The target is a hydrogenase maturation protease from Chloroflexota.

Target sequence: MLRLCNPYVAGPDASGGDDLRGRRQHDRAPETVMKTLVLGLGNPILSDDGVGVRVAEAVRASLPPDVPIDVCELSVGGLRLMEHMLGYERVILIDAVQPGDAEPGTFRRLSYAELACLGPTQHMTCTHDTSLVTALEMAQRMALPVPREIIVYAIGVQDVESFGEDLTPAVARALPRILEAVLQELNISTQKEETHGLT

Starting minibinder: SKSRLEQIEEVEEVMIRIFKKIIEILKERGASDKTLDRVRKKQEALEEFFDEYKEEVEDHDDDDEEFDVEEFFQEFKEKFFQ

Here is the predicted structure of the unmutated complex.
């Protein structure tokens, strides 16, 4: 049982919107602007394959109350991953790169366009599934409500096969930097006491 | 491992759930009955596509072939988007 998010938190559009896009600026009330999902991907009992889950847990612990940000941990890909994205305007995926494809403890921020251009030489454990990109393309062509922004934090790891909940030392040491990058993406202060006025 | 028909049915189940979630989202956003009907008709067309696709698989000695999700989506795109 790995589903920990509520994917349908979007508020209603109270007036007579007639399509999925093309809203006037006055129709962009705050309840339509900020639905964000953070997805930590991977298997938390396979060493570094749990890194996305660990970052997501840290993000959840760092969120102030009452923000429109949902956090979910999943070990699914492809079409099932798309199913979880529905209802969000922005989705941030946190996933491991297969060992050997990136230096352990490094990470890259990829846009959807960059993700869609990846060939088979860049292997991620959950987001590598080409059926996700195909499914999103089809949904756009059908004019269905897909996220407007999809961002992937691709984390270099060392060991995704050993049974265990602990991250390898290099990956464990990288967690604070990865967490800080994701929180900055979300515009969440990394200092709880004194940063409320930062803009 | 899973048969080709079982894999197709799993994809069908996910796609139907996706449409149901989309309809719920659109209702929550106040979409008109016209917009909801348009999406429901796309869901019905999807269900018909899967019925025909599964009949072709059942009609066969192709049951041992692996389900190719990319080939499926290409065929679906060709039939729905011209």
């Amino acid at each position: 049982m790995l589903r920990l998010c509520n994917p349908y938190v979007a508020g209603p559009d109270a007036s007579g919107g007639d399509d999925l896009r093309g809203r006037r600026q006055h129709d962009r009330a705050p309840e339509t602007v900020m639905k964000t999902l953070v997805l930590g991907l991977g298997n938390p009992i396979l060493s570094d394959d749990g890194v996305g889950v660990r970052v997501a847990e840290a993000v959840r612990a760092s969120l102030p109350p009452d923000v429109p940000i949902d956090v979910c941990e999943l070990s699914v890909g492809g079409l099932r991953l798309m199913e979880h994205m529905l209802g969000y305007e922005r989705v941030i995926l946190i996933d491991a790169v297969q060992p050997g494809d990136a230096e352990p403890g490094t990470f890259r921020r990829l846009s959807y366009a960059e993700l869609a251009c990846l060939g088979p030489t860049q292997h991620m454990t959950c987001t590598h599934d080409t059926s996700l990109v195909t499914a999103l393309e089809m949904a756009q062509r059908m004019a269905l409500p897909v996220p407007r922004e999809i961002i992937v934090y691709a984390i270099g790891v060392q060991d995704v096969e050993s049974f265990g909940e602990d991250l390898t030392p290099a990956v464990a040491r990288a967690l604070p930097r990865i967490l800080e990058a994701v929180l900055q993406e979300l515009n969440i202060s990394t200092q709880k006491e004194e940063t409320h006025g930062l803009t | 491992s899973k048969s080709r028909l079982e894999q197709i049915e799993e994809v069908e189940e996910v796609m139907i759930r996706i449409f149901k979630k989309i309809i719920e989202i659109l209702k929550e956003r106040g979409a008109s009955d016209k917009t909801l009907d348009r999406v429901r008709k796309k869901q019905e067309a999807l269900e018909e596509f899967f019925d025909e696709y599964k009949e072709e698989v059942e009609d066969h000695d192709d049951d041992d072939e692996e389900f190719d999700v990319e080939e499926f989506f290409q065929e679906f795109k060709e039939k729905f988007f011209q």

All structures and binding changes here were predicted by computation, and none was confirmed by measurement.

## Step 1: Glu28Gln + Glu70Ile

In silico, Glu28Gln + Glu70Ile should sharply lower affinity relative to the parent, meaning the best design so far, here the starting one. The binder's Glu28 had no lasting contact, and its Glu70, on helix 3, only grazed the target's Thr130 and Thr134. The variant had no reliable binding pose. Isoleucine cannot hydrogen-bond to threonines through its side chain, but such faint contacts hardly explain the loss. The pair was dropped.

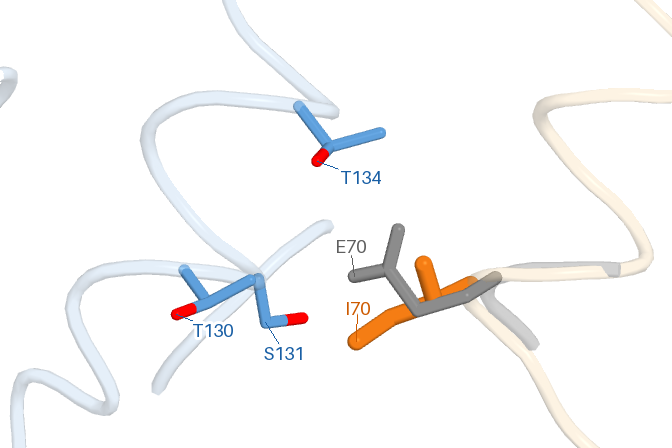
Glu70Ile beside the target's Thr130, Ser131 and Thr134, with the old side chain gray, the new one orange and target residues blue. Throughout, dashed lines are the polar contacts of just the one model drawn; the discussion ignores those that don't recur across predictions.

## Step 2: Thr35Phe

Carrying Thr35Phe, the binder was predicted to attach far less firmly. Thr35, on helix 2, had only brushed the target's Asp18, and with phenylalanine there the complex could not be modelled with confidence. A bulky, oily ring may fit poorly near that charged residue. Threonine stayed.

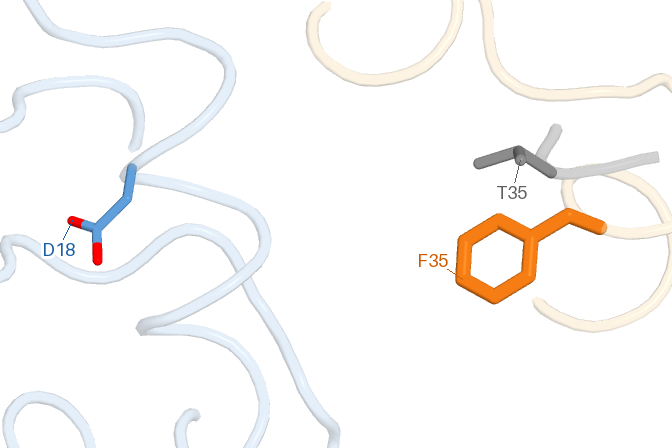
Thr35Phe with the target's Asp18.

## Step 3: Arg29Ile + Phe76Glu

In this model, Arg29Ile + Phe76Glu appeared to leave the binder much worse at binding. Arg29, on helix 1, had sat near the target's similarly charged Arg23, while Phe76, on helix 3, rested against the target's Met138. No dependable pose emerged, and the pair was rejected. Putting a charge against methionine is a plausible cause, though the two changes were not tested apart.

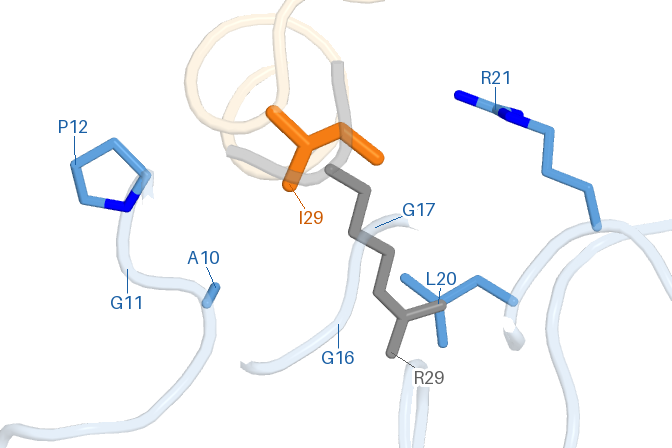
Arg29Ile with nearby target residues, including Pro12, Leu20 and Arg21.

## Step 4: Val14Thr + Leu26Tyr

Val14Thr + Leu26Tyr seemed to enhance predicted affinity, and the variant became the parent. Both positions are on helix 1. Val14 had leaned on the target's Leu79 and Arg80, and the similarly shaped threonine kept only Leu79. Leu26 had just skimmed the target's Leu20, whereas tyrosine lay against Pro145 and hydrogen-bonded to the backbone of Ala143.

The pose shifted, bringing the binder's Ile18, Glu70 and Gln74 against the target's Met82, Thr130 and Thr134, respectively. Tyrosine's ring and hydroxyl look well suited to this loop, but neither change can claim the gain alone.

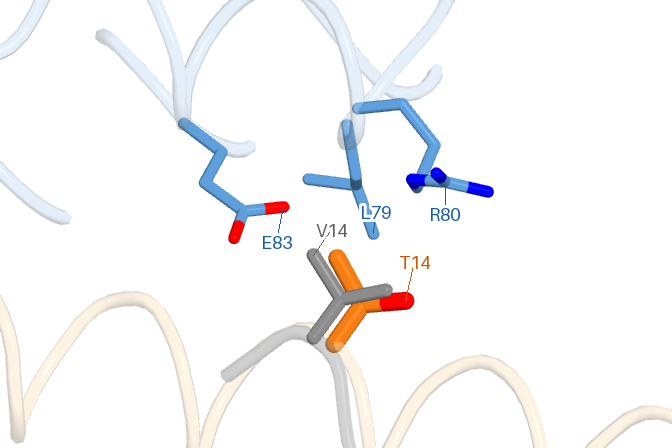
Val14Thr with the target's Leu79, Arg80 and Glu83.

## Step 5: Arg17Gln + Val69Asn

Variant Arg17Gln + Val69Asn was predicted to be strongly affinity-lowering and was discarded. Arg17, on helix 1, had formed a salt bridge with the target's Glu83, despite the like charge of target Arg80 nearby. Val69, on helix 3, had touched the target's Ser131. The variant yielded no trustworthy pose. Losing the charge pair, making a nonpolar contact polar, or both could be responsible.

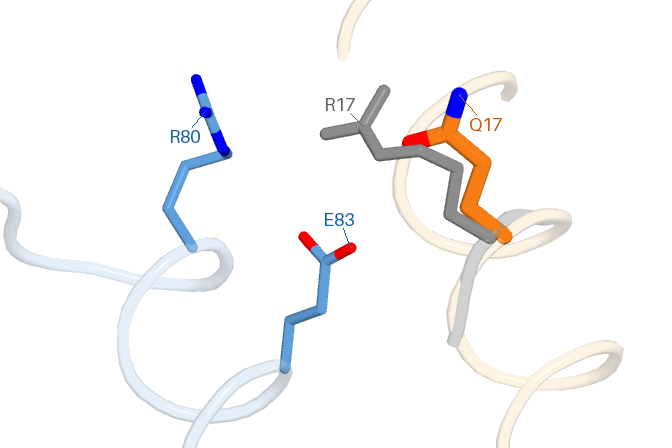
Arg17Gln, with the variant overlaid on the earlier pose, beside the target's Arg80 and Glu83.

## Step 6: Ile22Ser

In silico, Ile22Ser should raise affinity, and it was carried forward. Ile22, on helix 1, had contacted the target's Leu144 and Pro145, while the smaller serine reached only Pro145.

The pose moved again. The binder's Ile25 gained contact with target Pro145, its Val69 traded Ser131 for Thr130, and its Glu70 hydrogen-bonded to the backbone of Ser131, although its Gln74 left Thr134. Removing bulk may have let the helices settle more favorably, so a larger hydrophobic side chain is not always the better one.

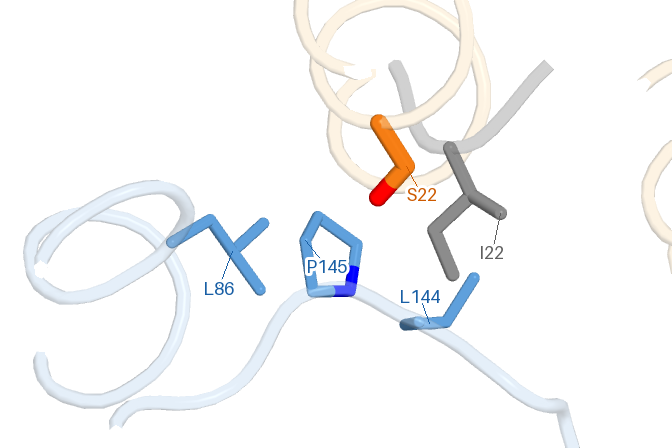
Ile22Ser with the target's Leu86, Leu144 and Pro145.

## Step 7: Met15Ile + Val39Ile

With Met15Ile + Val39Ile, the binder was expected to attach about as firmly as the parent, which was retained. On helix 1, isoleucine preserved methionine's contact with the target's Leu79. On helix 2, Val39 had grazed the target's Ala143 and Leu144, and isoleucine sat more fully against Ala143. The binder's Tyr26, Phe73 and Phe81 also gained contacts, yet the extra packing brought no clear benefit.

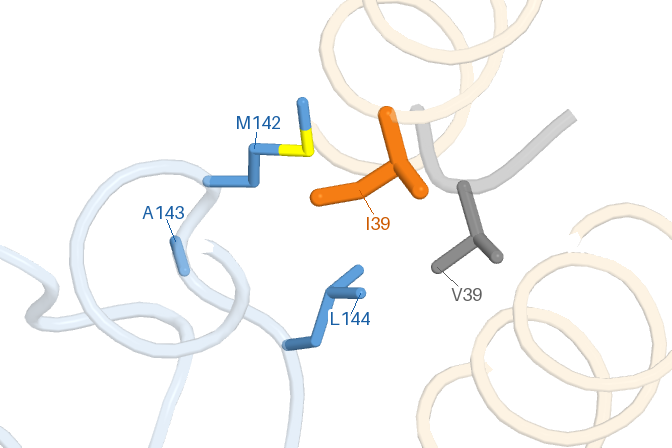
Val39Ile with the target's Met142, Ala143 and Leu144.

## Step 8: Arg17Glu + Phe81Asp

In this model, Arg17Glu + Phe81Asp left the binder no better or worse at binding, and was not kept. Reversing the charge at binder position 17 swapped its partners: glutamate formed a salt bridge with the target's Arg80 and now faced a like charge in Glu83. In the binder's tail, Phe81 had lain against the target's Arg141, and aspartate made a salt bridge with it instead. The binder's Ile18 and Lys21 lost contact with target Leu86, so gains and losses may have cancelled.

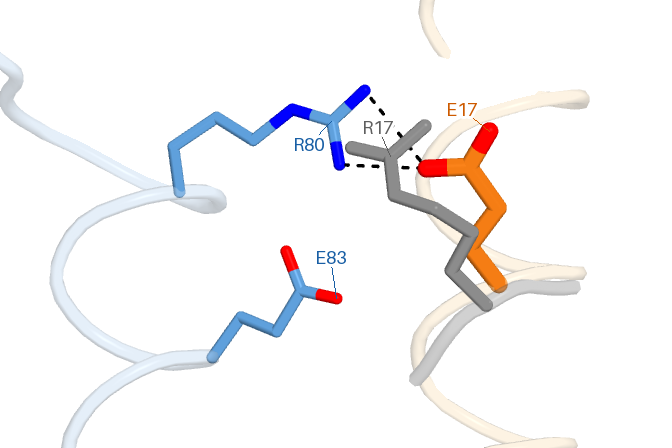
Arg17Glu with the target's Arg80 and Glu83.

## Step 9: Glu28Asn + Val39Met

Glu28Asn + Val39Met seemed to leave predicted affinity intact, and the parent stood. Binder position 28 made no sustained contact with either side chain, and methionine at 39 merely brushed the target's Leu144. The binder's Lys42 and Lys77 slipped away from the target's Met142 and Arg141, respectively, at no evident cost.

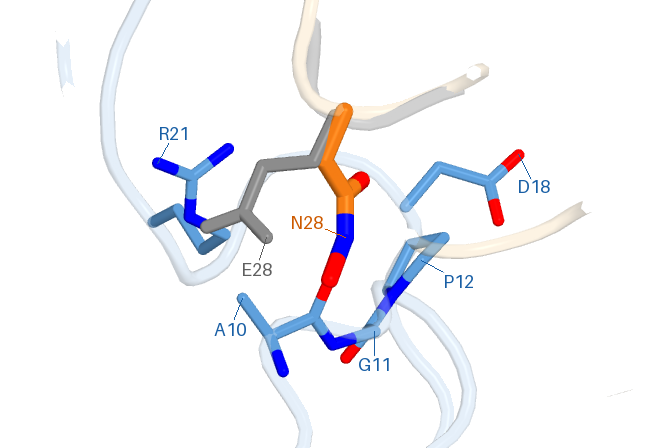
Glu28Asn, with the old binder overlaid on the new pose, near target residues including Pro12, Asp18 and Arg21.

## Step 10: Val39Leu

Variant Val39Leu was computed to be affinity-preserving and was set aside. Leucine added the target's Met142 to valine's glancing contacts with Ala143 and Leu144, while the binder's Glu70 lost its hold on target Thr130 and Ser131. Position 39 appeared to be an edge site that accepts several hydrophobic shapes.

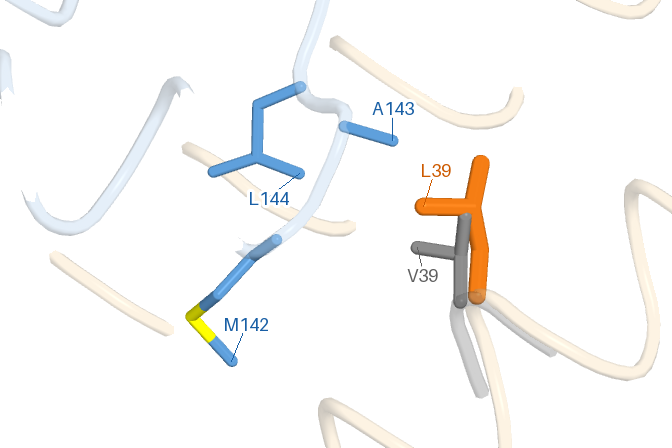
Val39Leu with the target's Met142, Ala143 and Leu144.

## Step 11: Phe80Tyr + Phe81Leu

In silico, Phe80Tyr + Phe81Leu should increase affinity, and this variant became the parent. Position 80, on helix 3, made no persistent target contact before or after, and Leu81 rested against the target's Arg141 as phenylalanine had. Elsewhere, the binder's Tyr26 gained contact with target Ala143, and its Glu70 lost contact with Thr130. These small differences do not explain the improvement or show which change mattered.

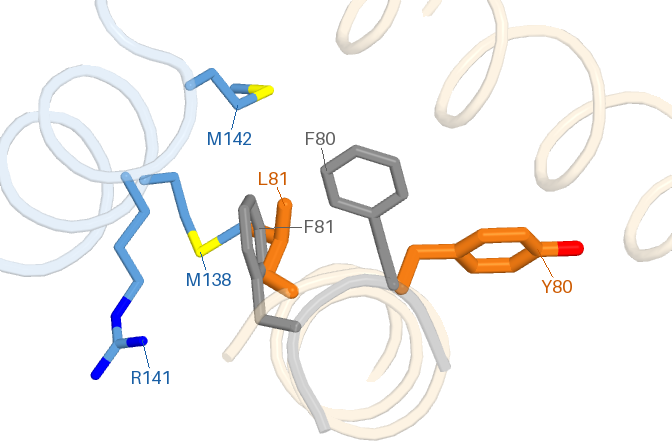
Phe81Leu and Phe80Tyr with the target's Met138, Arg141 and Met142.

## Step 12: Gln82Asn

Carrying Gln82Asn, the binder was predicted to attach with about equal firmness, so glutamine stayed. Neither amide at the binder's last position engaged the target consistently. The binder's Glu70 picked up contact with target Thr130 and a hydrogen bond to Ser131, without apparent advantage.

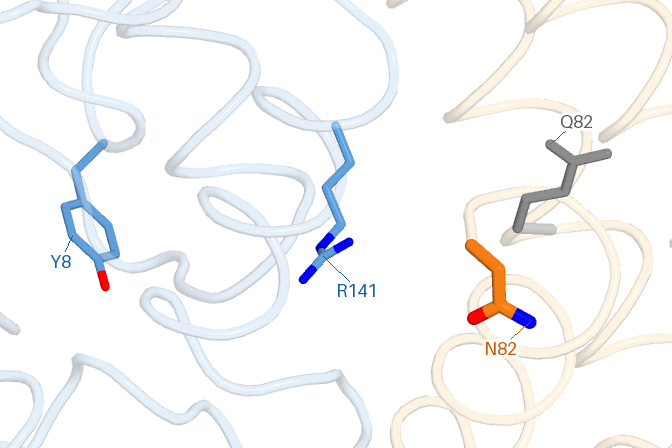
Gln82Asn with the target's Tyr8 and Arg141.

## Step 13: Lys42Val + Lys77Arg

In this model, Lys42Val + Lys77Arg appeared to bind about as well as the parent and was not adopted. On helix 2, valine maintained lysine's contact with the target's Met142. On helix 3, Lys77 had formed a salt bridge with the target's Glu137 and touched Met138 and Arg141; arginine kept only Arg141, a like charge. The binder's Phe76 left target Met138, but its Met15 and Phe73 gained Met142, perhaps compensating.

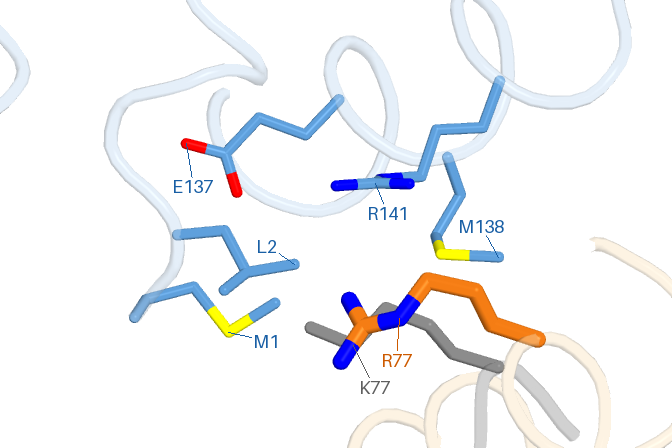
Lys77Arg with target residues including Glu137, Met138 and Arg141.

## Step 14: Lys21Asn

Lys21Asn seemed to make little difference to predicted affinity, and lysine was retained. Lys21, on helix 1, had hydrogen-bonded to the backbone of the target's Glu83 and lain along Leu86. The shorter asparagine scarcely reached Glu83, and the binder's Ile18 lost contact with target Met82 and Leu86. The contacts do not explain why this was tolerated.

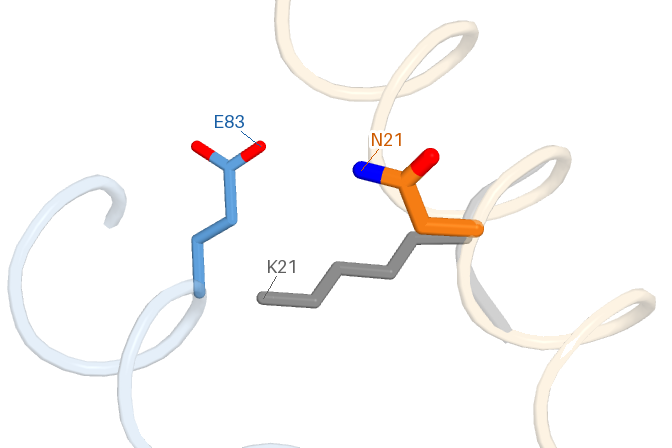
Lys21Asn, with the old binder overlaid on the new pose, beside the target's Glu83.

## Step 15: Asp62Glu

Variant Asp62Glu was modelled as affinity-preserving, leaving the parent in place. This binder loop position had no stable target contact in either form, which fits the lack of effect from lengthening an acidic side chain.

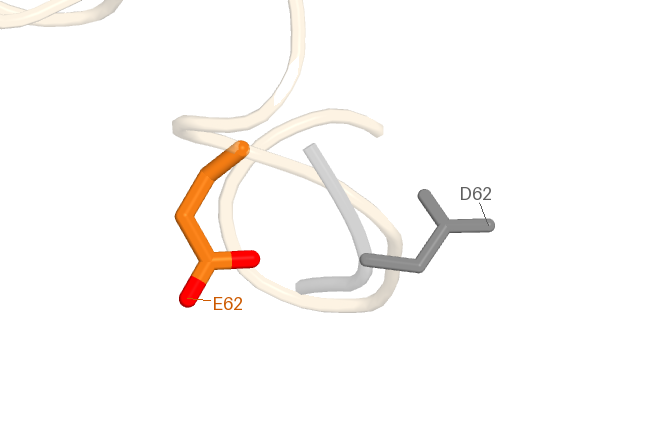
Asp62Glu, with the old binder overlaid on the new pose and no target residue close enough to draw.

## Step 16: Glu66Gln + Phe76Ile

In silico, Glu66Gln + Phe76Ile should lower affinity, and the pair was dropped. Glu66, in a binder loop, had touched and hydrogen-bonded to the target's His128, an interaction that glutamine lost. Phe76 had spanned the target's Met138 and Met142, while isoleucine reached only Met138. The binder's Tyr26, Val69 and Lys77 also lost contacts, though Met15 and Phe73 gained some. Either the missing hydrogen bond or the missing ring could account for the decline.

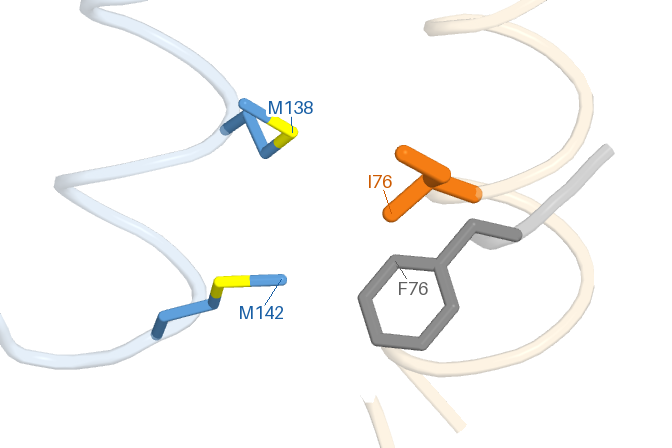
Phe76Ile, with the old binder overlaid on the new pose, beside the target's Met138 and Met142.

## The final design

The best design came from step 11 and carried Val14Thr + Ile22Ser + Leu26Tyr + Phe80Tyr + Phe81Leu. It had a confidently modelled interface and was predicted to bind far better than the starting design.

Final sequence: SKSRLEQIEEVEETMIRIFKKSIEIYKERGASDKTLDRVRKKQEALEEFFDEYKEEVEDHDDDDEEFDVEEFFQEFKEKYLQ

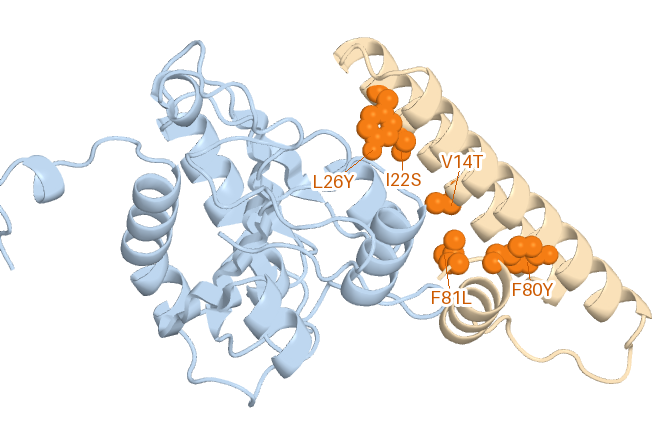
The final complex, with the target pale blue, the binder pale orange and side chains that differ from the start as orange spheres.

## What this target wants

The predictions favor a hydrophobic face built from binder helices 1 and 3. The binder's Met15, Ile18, Phe19, Ile25, Phe73 and Phe76 covered the target's Leu79, Met82, Leu86, Met138, Met142 and Leu144, though most of these binder positions were never varied. Near the target's Ala143 and Pro145, the favored arrangement was a small serine at binder position 22 and a tyrosine at 26, which arrived with Thr14 and bonded to the target backbone. Tyr80 and Leu81 were favored as a pair.

Around that face, the models support a charged residue at binder position 17, beside target Arg80 and Glu83, and glutamates at 66 and 70, facing target His128 and the threonines at 130 and 134. That evidence comes from paired changes. Binder positions 21, 39, 42, 62, 77 and 82 tolerated the replacements tried.

The predictions argue most directly against phenylalanine at binder position 35. They also suggest caution about replacing Phe76 or making Val69 polar, since every variant that did so fared worse, though always alongside another change.